The target is a DUF222 domain-containing protein from an unclassified Mycobacterium.

Target sequence: MNVSQVSQVTQKLQVARNLVAQGWIAGGHVSLGTDGLRRYCARGALNKAFFGRATSQAEMTPDDELRLAQRLLAEAMHGSVLDGSDATAIRHAISTWNDSRAGRNPKAHVLAAFDMAIAECQRLEAHAE

Starting binder sequence: LEEVTREEIKEIARLIEEFAKEGGIRISVSADSSGDAIPNTIFLLIDDDDEIDAVAEFLRENNPDFDFDFTVYNPYRVRVVFRRRRRA

Computed backbone of the complex, before any changes:
Amino acid sequence: MNVSQVSQVTQKLQVARNLVAQGWIAGGHVSLGTDGLRRYCARGALNKAFFGRATSQAEMTPDDELRLAQRLLAEAMHGSVLDGSDATAIRHAISTWNDSRAGRNPKAHVLAAFDMAIAECQRLEAHAE
Amino acid sequence: LEEVTREEIKEIARLIEEFAKEGGIRISVSADSSGDAIPNTIFLLIDDDDEIDAVAEFLRENNPDFDFDFTVYNPYRVRVVFRRRRRA
Repeated sequence: MNVSQVSQVTQKLQVARNLVAQGWIAGGHVSLGTDGLRRYCARGALNKAFFGRATSQAEMTPDDELRLAQRLLAEAMHGSVLDGSDATAIRHAISTWNDSRAGRNPKAHVLAAFDMAIAECQRLEAHAE
Repeated sequence: LEEVTREEIKEIARLIEEFAKEGGIRISVSADSSGDAIPNTIFLLIDDDDEIDAVAEFLRENNPDFDFDFTVYNPYRVRVVFRRRRRA
């Protein structure tokens, strides 16, 4: 991928992170509560950033940019290298990790994962031509 | 939770279908929304999760005694959970 493409991935990850920061959920891609606020899981936020909506059939056949975003996020979540993993397995890994957050501040765990993915993407960007 | 009757769920489902038809919106009530298996819940099929805003506005305007929570949990599938609103 060229530097322009990697830069777009960084930007989309930042948008998704900001959506989660505004409102996080488990057990769904997006919710609309009685308070009028939208809340997103990590996967739903990433889809919103790439497609303008929390669910899309295009997610099932991800392009290079979306595949990179999904992989970096899943690797940050699981602390392991997922290069060459199946795209479906990566998406499921994101959802499973998001939905199993426990403790007082599960949103903070998801935001930290996004921060790690963004930092890695910025490192890749600095080394792209 | 037992505050919402089966008759109320069926009427709300009917209203959503009329709203969608009249507004030309691609929303339908799923067969899973027959109301018999899951209390206080209707399932919708949608094309675009932004359409839940329009449905939410319509339901709130026409059903002031209820609160509605919407969750898109699968591509094209929305869970709507109802609660009878309590006055402060």

Nothing here is measured in a lab: structures and outcomes alike come from computer prediction.

## Step 1: Asp49, Asp53, Phe68

Changing binder aspartate 49 to serine, aspartate 53 to glutamate and phenylalanine 68 to arginine puts the variant far behind the starting design in the prediction. At the start, loop residue Asp49 lies against target Val30, Arg53 and Ala54 and forms a salt bridge with target Arg38. Asp53, in helix 2, pairs with target Arg38 and Lys48, while Phe68, in strand 3, only grazes the target. The variant cannot be placed reliably, but a less acidic face may suit this basic patch poorly. The starting design remains the incumbent.

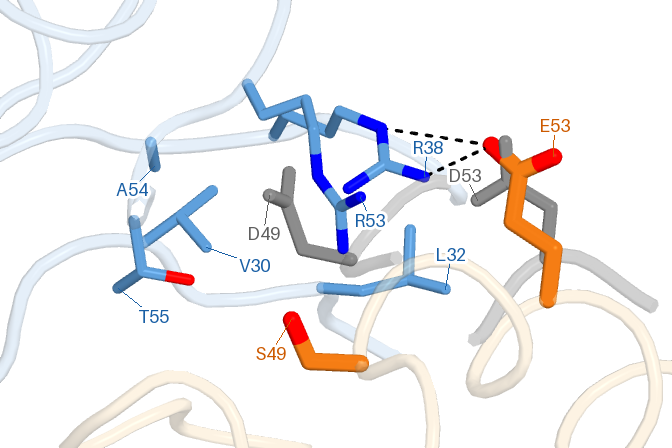
Aspartate 49 to serine and aspartate 53 to glutamate, with old side chains gray, new ones orange, and target residues including Arg38 and Arg53 blue. In every panel, a dashed line is a polar contact in that particular model; the text goes by what most predictions agree on, which may be fewer bonds.

## Step 2: Asp53, Tyr73, Tyr76

With aspartate 53 to glutamate, tyrosine 73 to histidine and tyrosine 76 to arginine, the binder ranks lower. In the incumbent, Tyr73 skims target Gly27 through His29, and Tyr76 rests on target Gln57. Glutamate keeps the charge that pairs with target Arg38 and Lys48, though on a longer arm. No dependable arrangement emerges, so the cause stays open.

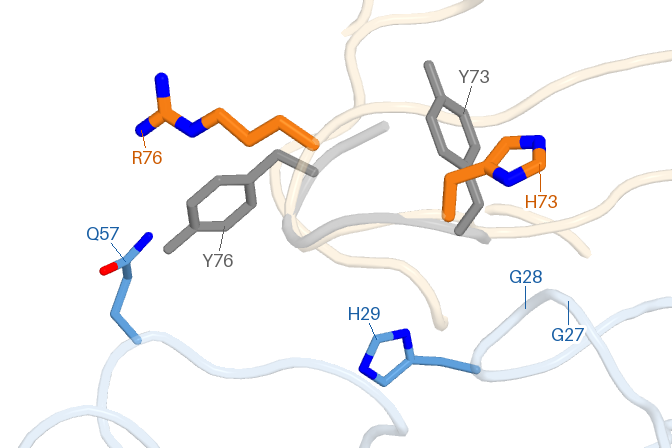
Tyrosine 73 to histidine and tyrosine 76 to arginine, beside target Gly27, Gly28, His29 and Gln57.

## Step 3: Asp48, Arg60

The binder replacements aspartate 48 to leucine and arginine 60 to glutamine come out behind. Asp48 sits at the fringe of target Arg53, and Arg60, in helix 2, hydrogen bonds to the backbone of target Gly33. Losing an acid near an arginine, or the reach to that backbone, could each matter, but the variant's placement is too uncertain to tell.

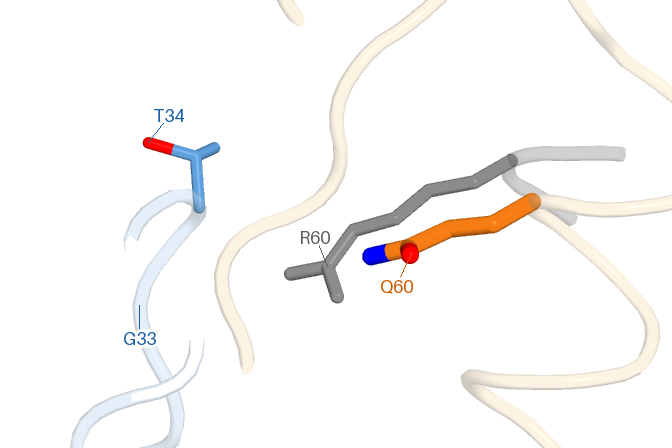
Arginine 60 to glutamine, near target Gly33 and Thr34.

## Step 4: Asp48, Asp53

This step takes binder aspartate 48 to glutamate and aspartate 53 to threonine, and it ranks far higher. Where Asp48 hardly reached target Arg53, Glu48 lies against Arg53 and Ala54, hydrogen bonds to Ala54 and Thr55, and engages Arg38 through its own backbone. Binder Thr53 holds target Arg38 with a hydrogen bond in place of the salt bridge.

The neighbours adjust too. Binder Asp49 trades its salt bridge with target Arg38 for one with Arg53, binder Asp47 joins it, and binder Pro75 settles on target Thr55. The acidic loop seems better seated, though neither replacement can take the credit alone. Both carry forward in the new incumbent.

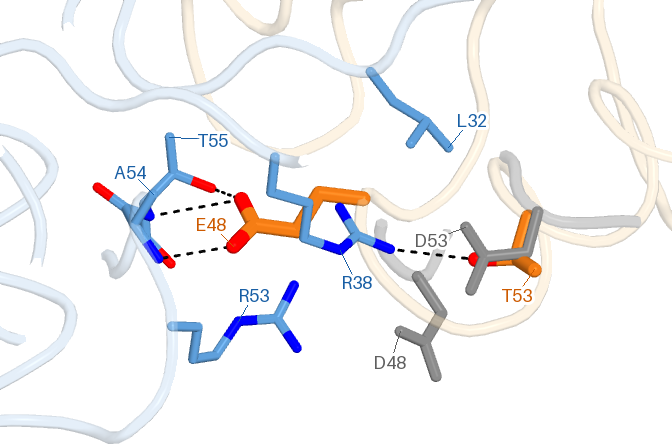
Aspartate 48 to glutamate and aspartate 53 to threonine, with the old binder laid onto the new pose by target Arg38, Arg53, Ala54 and Thr55.

## Step 5: Thr53, Val72

Threonine 53 to glutamate with valine 72 to alanine leaves the binder far behind. Glu53 gains a salt bridge to target Arg38 and leans on Leu32, but binder Asp47 and Glu48 lose contacts with the target's arginines. Ala72 keeps strand 3's backbone hydrogen bonds to target His29 and Val30, yet lacks valine's packing against Val30. The added charge pair apparently cannot offset these losses.

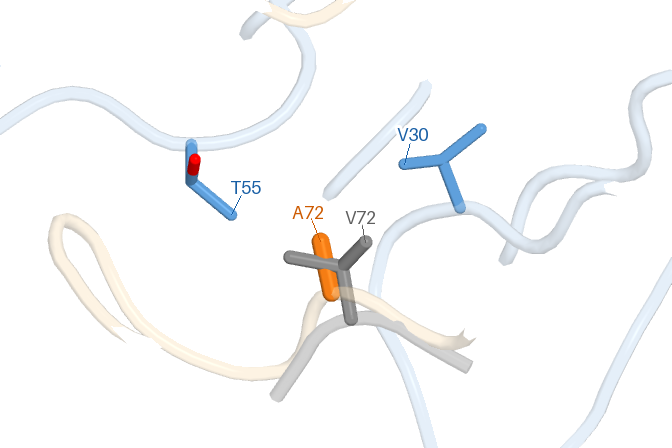
Valine 72 to alanine, with target Val30 and Thr55.

## Step 6: Tyr73, Pro75

After tyrosine 73 to phenylalanine and proline 75 to glycine, the binder ranks far lower. The hydrogen bond from its position 73 backbone to target His29 disappears, as does the proline's packing on target Thr55. Binder Asp47 and Glu48 again lose arginine contacts. Glycine may loosen a loop that proline held in shape, though the missing tyrosine hydroxyl could also contribute.

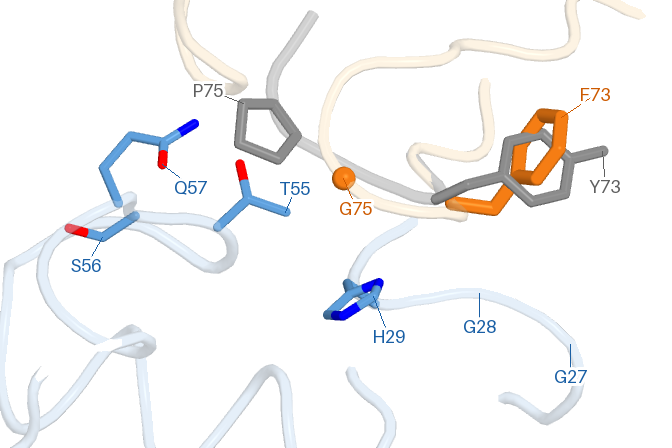
Tyrosine 73 to phenylalanine and proline 75 to glycine, among target residues including His29 and Thr55.

## Step 7: Asp69, Val72

Pairing aspartate 69 to glycine with valine 72 to alanine drops the binder far behind. Asp69 makes only glancing contact with target Leu32 and Gly33, whereas Val72 sits on target Val30. The new contacts cannot be read with confidence. Glycine and alanine are poor strand formers, so they may weaken the strand that pairs with the target.

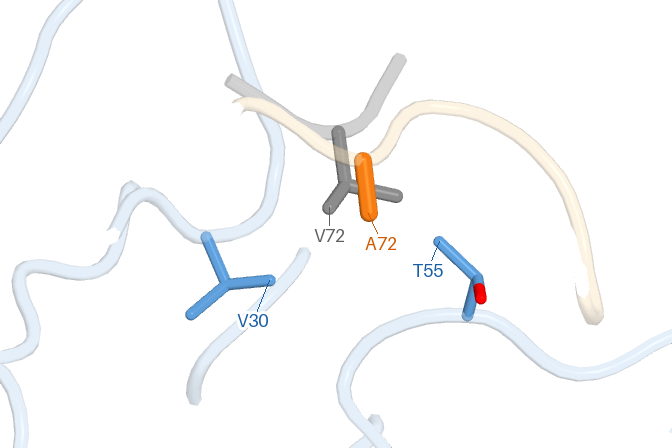
Valine 72 to alanine, shown against target Val30 and Thr55.

## Step 8: Asp69, Tyr73, Pro75

A binder combining aspartate 69 to glycine, tyrosine 73 to phenylalanine and proline 75 to glycine ranks far lower. The incumbent uses Tyr73 and Pro75 to meet target His29 and Thr55, while the variant finds no convincing position. Val72 is intact this time, so keeping it is not enough. Extra flexibility in and after strand 3 is a plausible cause.

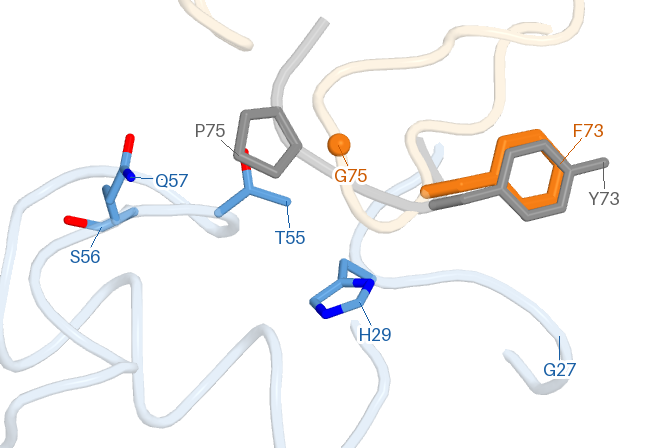
Tyrosine 73 to phenylalanine and proline 75 to glycine, near target Gly27, His29 and Thr55 through Gln57.

## Step 9: Glu48, Asp67

Binder glutamate 48 to aspartate, together with aspartate 67 to leucine, comes out behind in the prediction. The shorter Asp48 forms a salt bridge with target Arg53 but gives up the hydrogen bonds to Ala54 and Thr55, and binder Asp49 returns to target Arg38. Leu67 rests against target Thr34, where aspartate made a hydrogen bond. Either change could account for the decline.

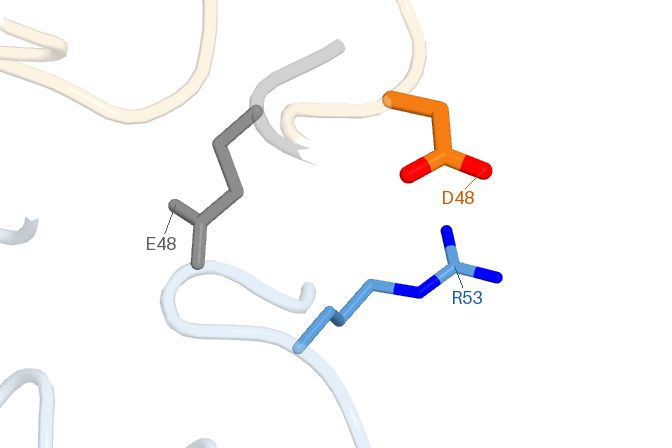
Glutamate 48 to aspartate beside target Arg53, with the old binder laid onto the new pose.

## Step 10: Asp49, Arg60

Taking aspartate 49 to leucine and arginine 60 to histidine sends the binder far lower in the ranking. Asp49 pairs with target Arg53 in the incumbent, while Arg60 only brushes target Thr34. Leucine cannot form that salt bridge, which makes it the likelier culprit, although there is no trustworthy model of the new interface.

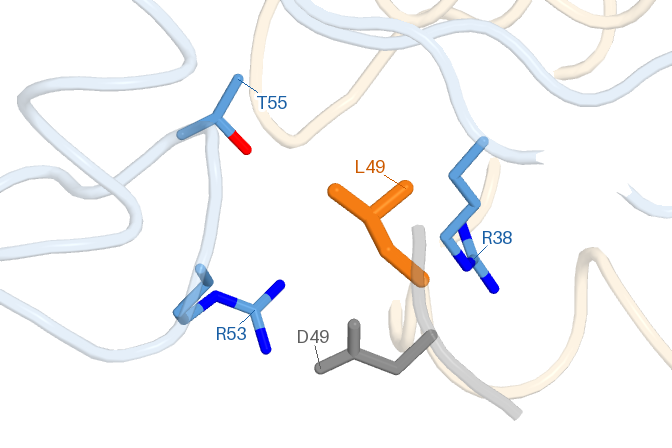
Aspartate 49 to leucine, with the variant laid onto the earlier design's pose by target Arg38, Arg53 and Thr55.

## Step 11: Thr71, Val72, Asn74

The binder's strand 3 receives threonine 71 to aspartate, valine 72 to threonine and asparagine 74 to tyrosine, and the result falls far behind. Thr71 and Asn74 had little contact with the target. Threonine has roughly valine's shape but would bring a hydroxyl to the nonpolar contact with target Val30. With the variant's position unresolved, that is only one candidate explanation.

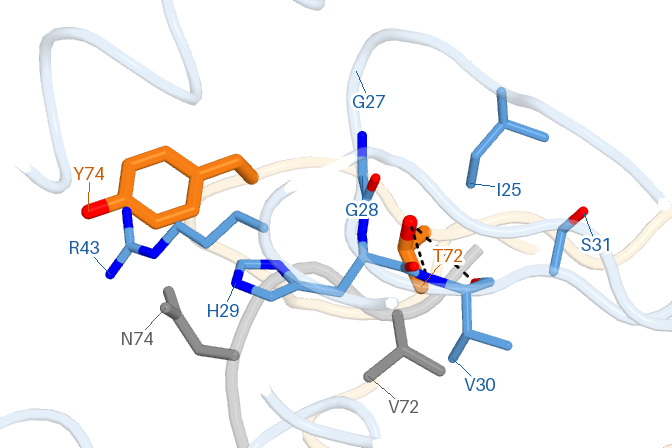
Valine 72 to threonine and asparagine 74 to tyrosine, with target residues including His29, Val30 and Ser31.

## Step 12: Leu1, Ser34, Glu48

With leucine 1 to methionine, serine 34 to alanine and glutamate 48 to aspartate, the binder ranks about level with the incumbent, which stays. Binder positions 1 and 34 have no lasting target contact before or after. Asp48 keeps only the packing on target Arg53, but binder Asp49 takes over hydrogen bonding to the backbone of target Ala54 and Thr55. This suggests that neighbouring acids can cover for each other, and that Glu48 is not indispensable.

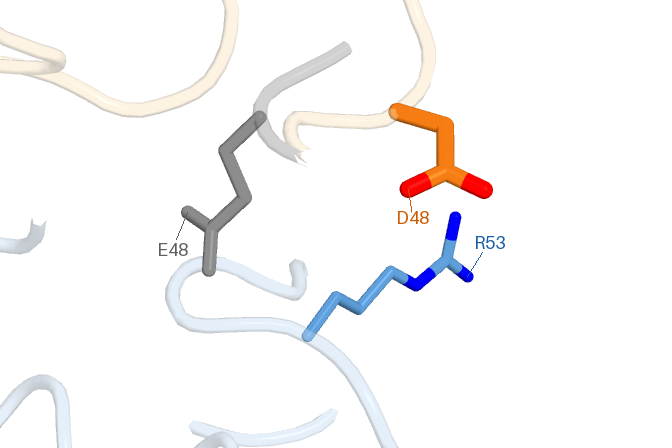
Glutamate 48 to aspartate at target Arg53, with the old binder overlaid on the new pose.

## Step 13: Asp49, Arg60, Arg79

Aspartate 49 to tyrosine, arginine 60 to glutamine and arginine 79 to isoleucine put the binder far behind. Its two arginines only skirted target Thr34 and Gly27, whereas Asp49 paired with target Arg53. The variant has no well-defined placement. As with serine and leucine earlier, the result fits a need for negative charge at position 49, though other replacements accompany each case.

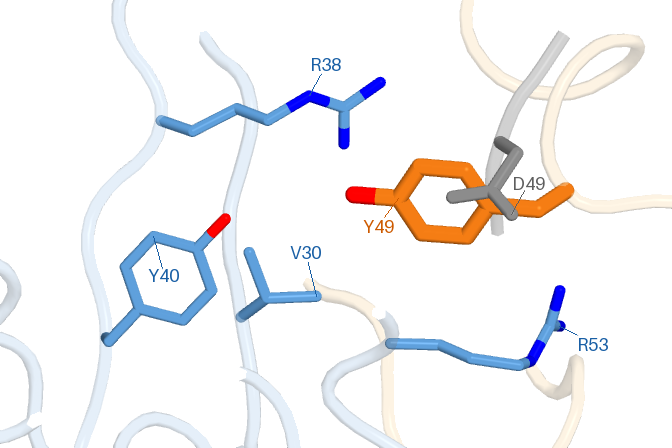
Aspartate 49 to tyrosine, with the variant laid onto the earlier design's pose by target Val30, Arg38, Tyr40 and Arg53.

## Step 14: Ile52, Phe68

A binder carrying isoleucine 52 to leucine and phenylalanine 68 to leucine ranks far lower. Leu52 meets target Leu32 as isoleucine did. Phe68, however, lay across target Gly33 and Thr34 and hydrogen bonded to Thr34 through its backbone, and Leu68 scarcely engages them. Binder Phe70 also loses its packing on target Leu32. The aromatic ring may help hold this end of the strand against the target.

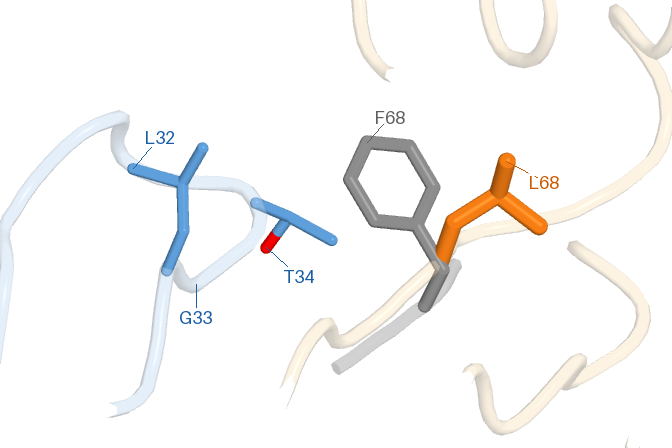
Phenylalanine 68 to leucine, beside target Leu32, Gly33 and Thr34.

## Step 15: Ile52, Asp67, Arg85

Isoleucine 52 to leucine, aspartate 67 to glycine and arginine 85 to glycine bring the binder out far ahead. Leu52 still rests on target Leu32. Gly67 gives up a hydrogen bond to target Thr34 and Gly85 loses a faint contact there, while binder Arg60 and Arg86 now press against that threonine. Removing side chains may make room for them, but the contacts explain so large a gain only partly.

All three replacements enter the incumbent. Since Leu52 is tolerated here, the loss in step 14 probably comes from Leu68.

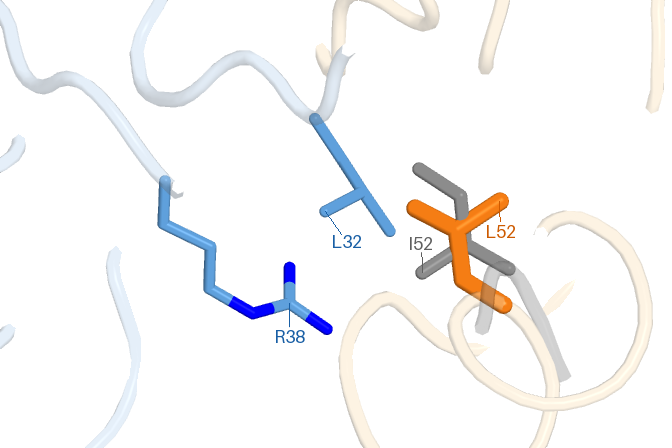
Isoleucine 52 to leucine, with target Leu32 and Arg38.

## Step 16: Ser34, Thr53, Phe68

Changing binder serine 34 to glycine, threonine 53 to glutamate and phenylalanine 68 to tyrosine gives a far lower ranking. Ser34 has no steady partner, but Thr53 hydrogen bonds to target Arg38 and Phe68 covers target Gly33 and Thr34. The new interface is not predicted reliably. Glutamate may unsettle the acidic loop, as step 5 hints, or tyrosine's hydroxyl may fit poorly. The incumbent stays.

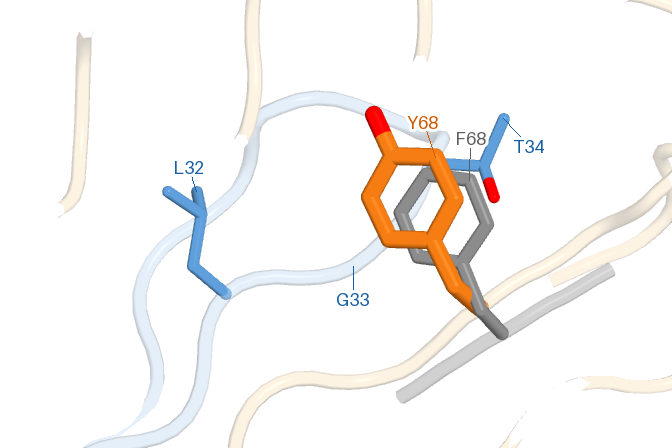
Phenylalanine 68 to tyrosine, near target Leu32, Gly33 and Thr34.

## What the predictions favor

The best design comes from step 15. It ranks far higher than the start and has a confidently predicted interface. It carries aspartate 48 to glutamate, isoleucine 52 to leucine, aspartate 53 to threonine, aspartate 67 to glycine and arginine 85 to glycine.

Final binder sequence: LEEVTREEIKEIARLIEEFAKEGGIRISVSADSSGDAIPNTIFLLIDEDDELTAVAEFLRENNPDFGFDFTVYNPYRVRVVFRRGRRA

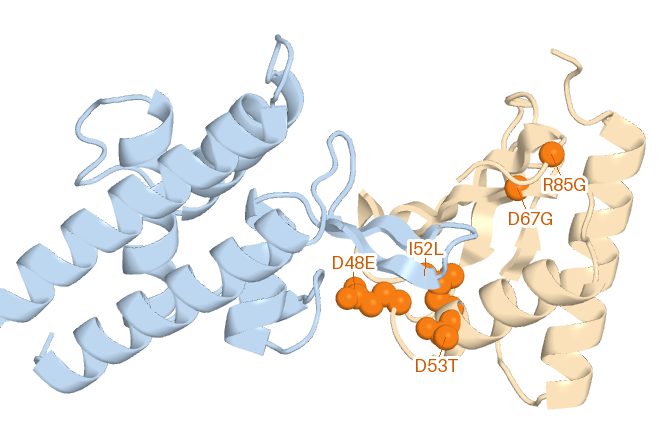
The whole final complex, with the target pale blue, the binder pale orange, and side chains that differ from the start as orange spheres.

The predictions favor a binder strand that pairs backbone to backbone with the target between His29 and Thr34, supported by nonpolar side chains. Binder Phe68 covers target Gly33 and Thr34, Val72 meets target Val30, and Phe70 joins Leu52 and Ala56 around target Leu32. Toward one end, binder Tyr73 and Pro75 engage target His29 and Thr55. At the other, glycines at 67 and 85 accompany closer contact of binder Arg60 and Arg86 with target Thr34.

They also favor an acidic loop at binder positions 47 to 49 facing target Arg53, with glutamate or possibly aspartate at 48. A small polar threonine at binder position 53 appears to suit target Arg38.

The changes to avoid are removing the acid at 49, placing glutamate at 53, replacing Arg60, Phe68 or Val72, and putting glycine at 69 or 75. Each ranks lower wherever it appears, but always alongside other replacements, so these cautions rest on recurring patterns in the predictions.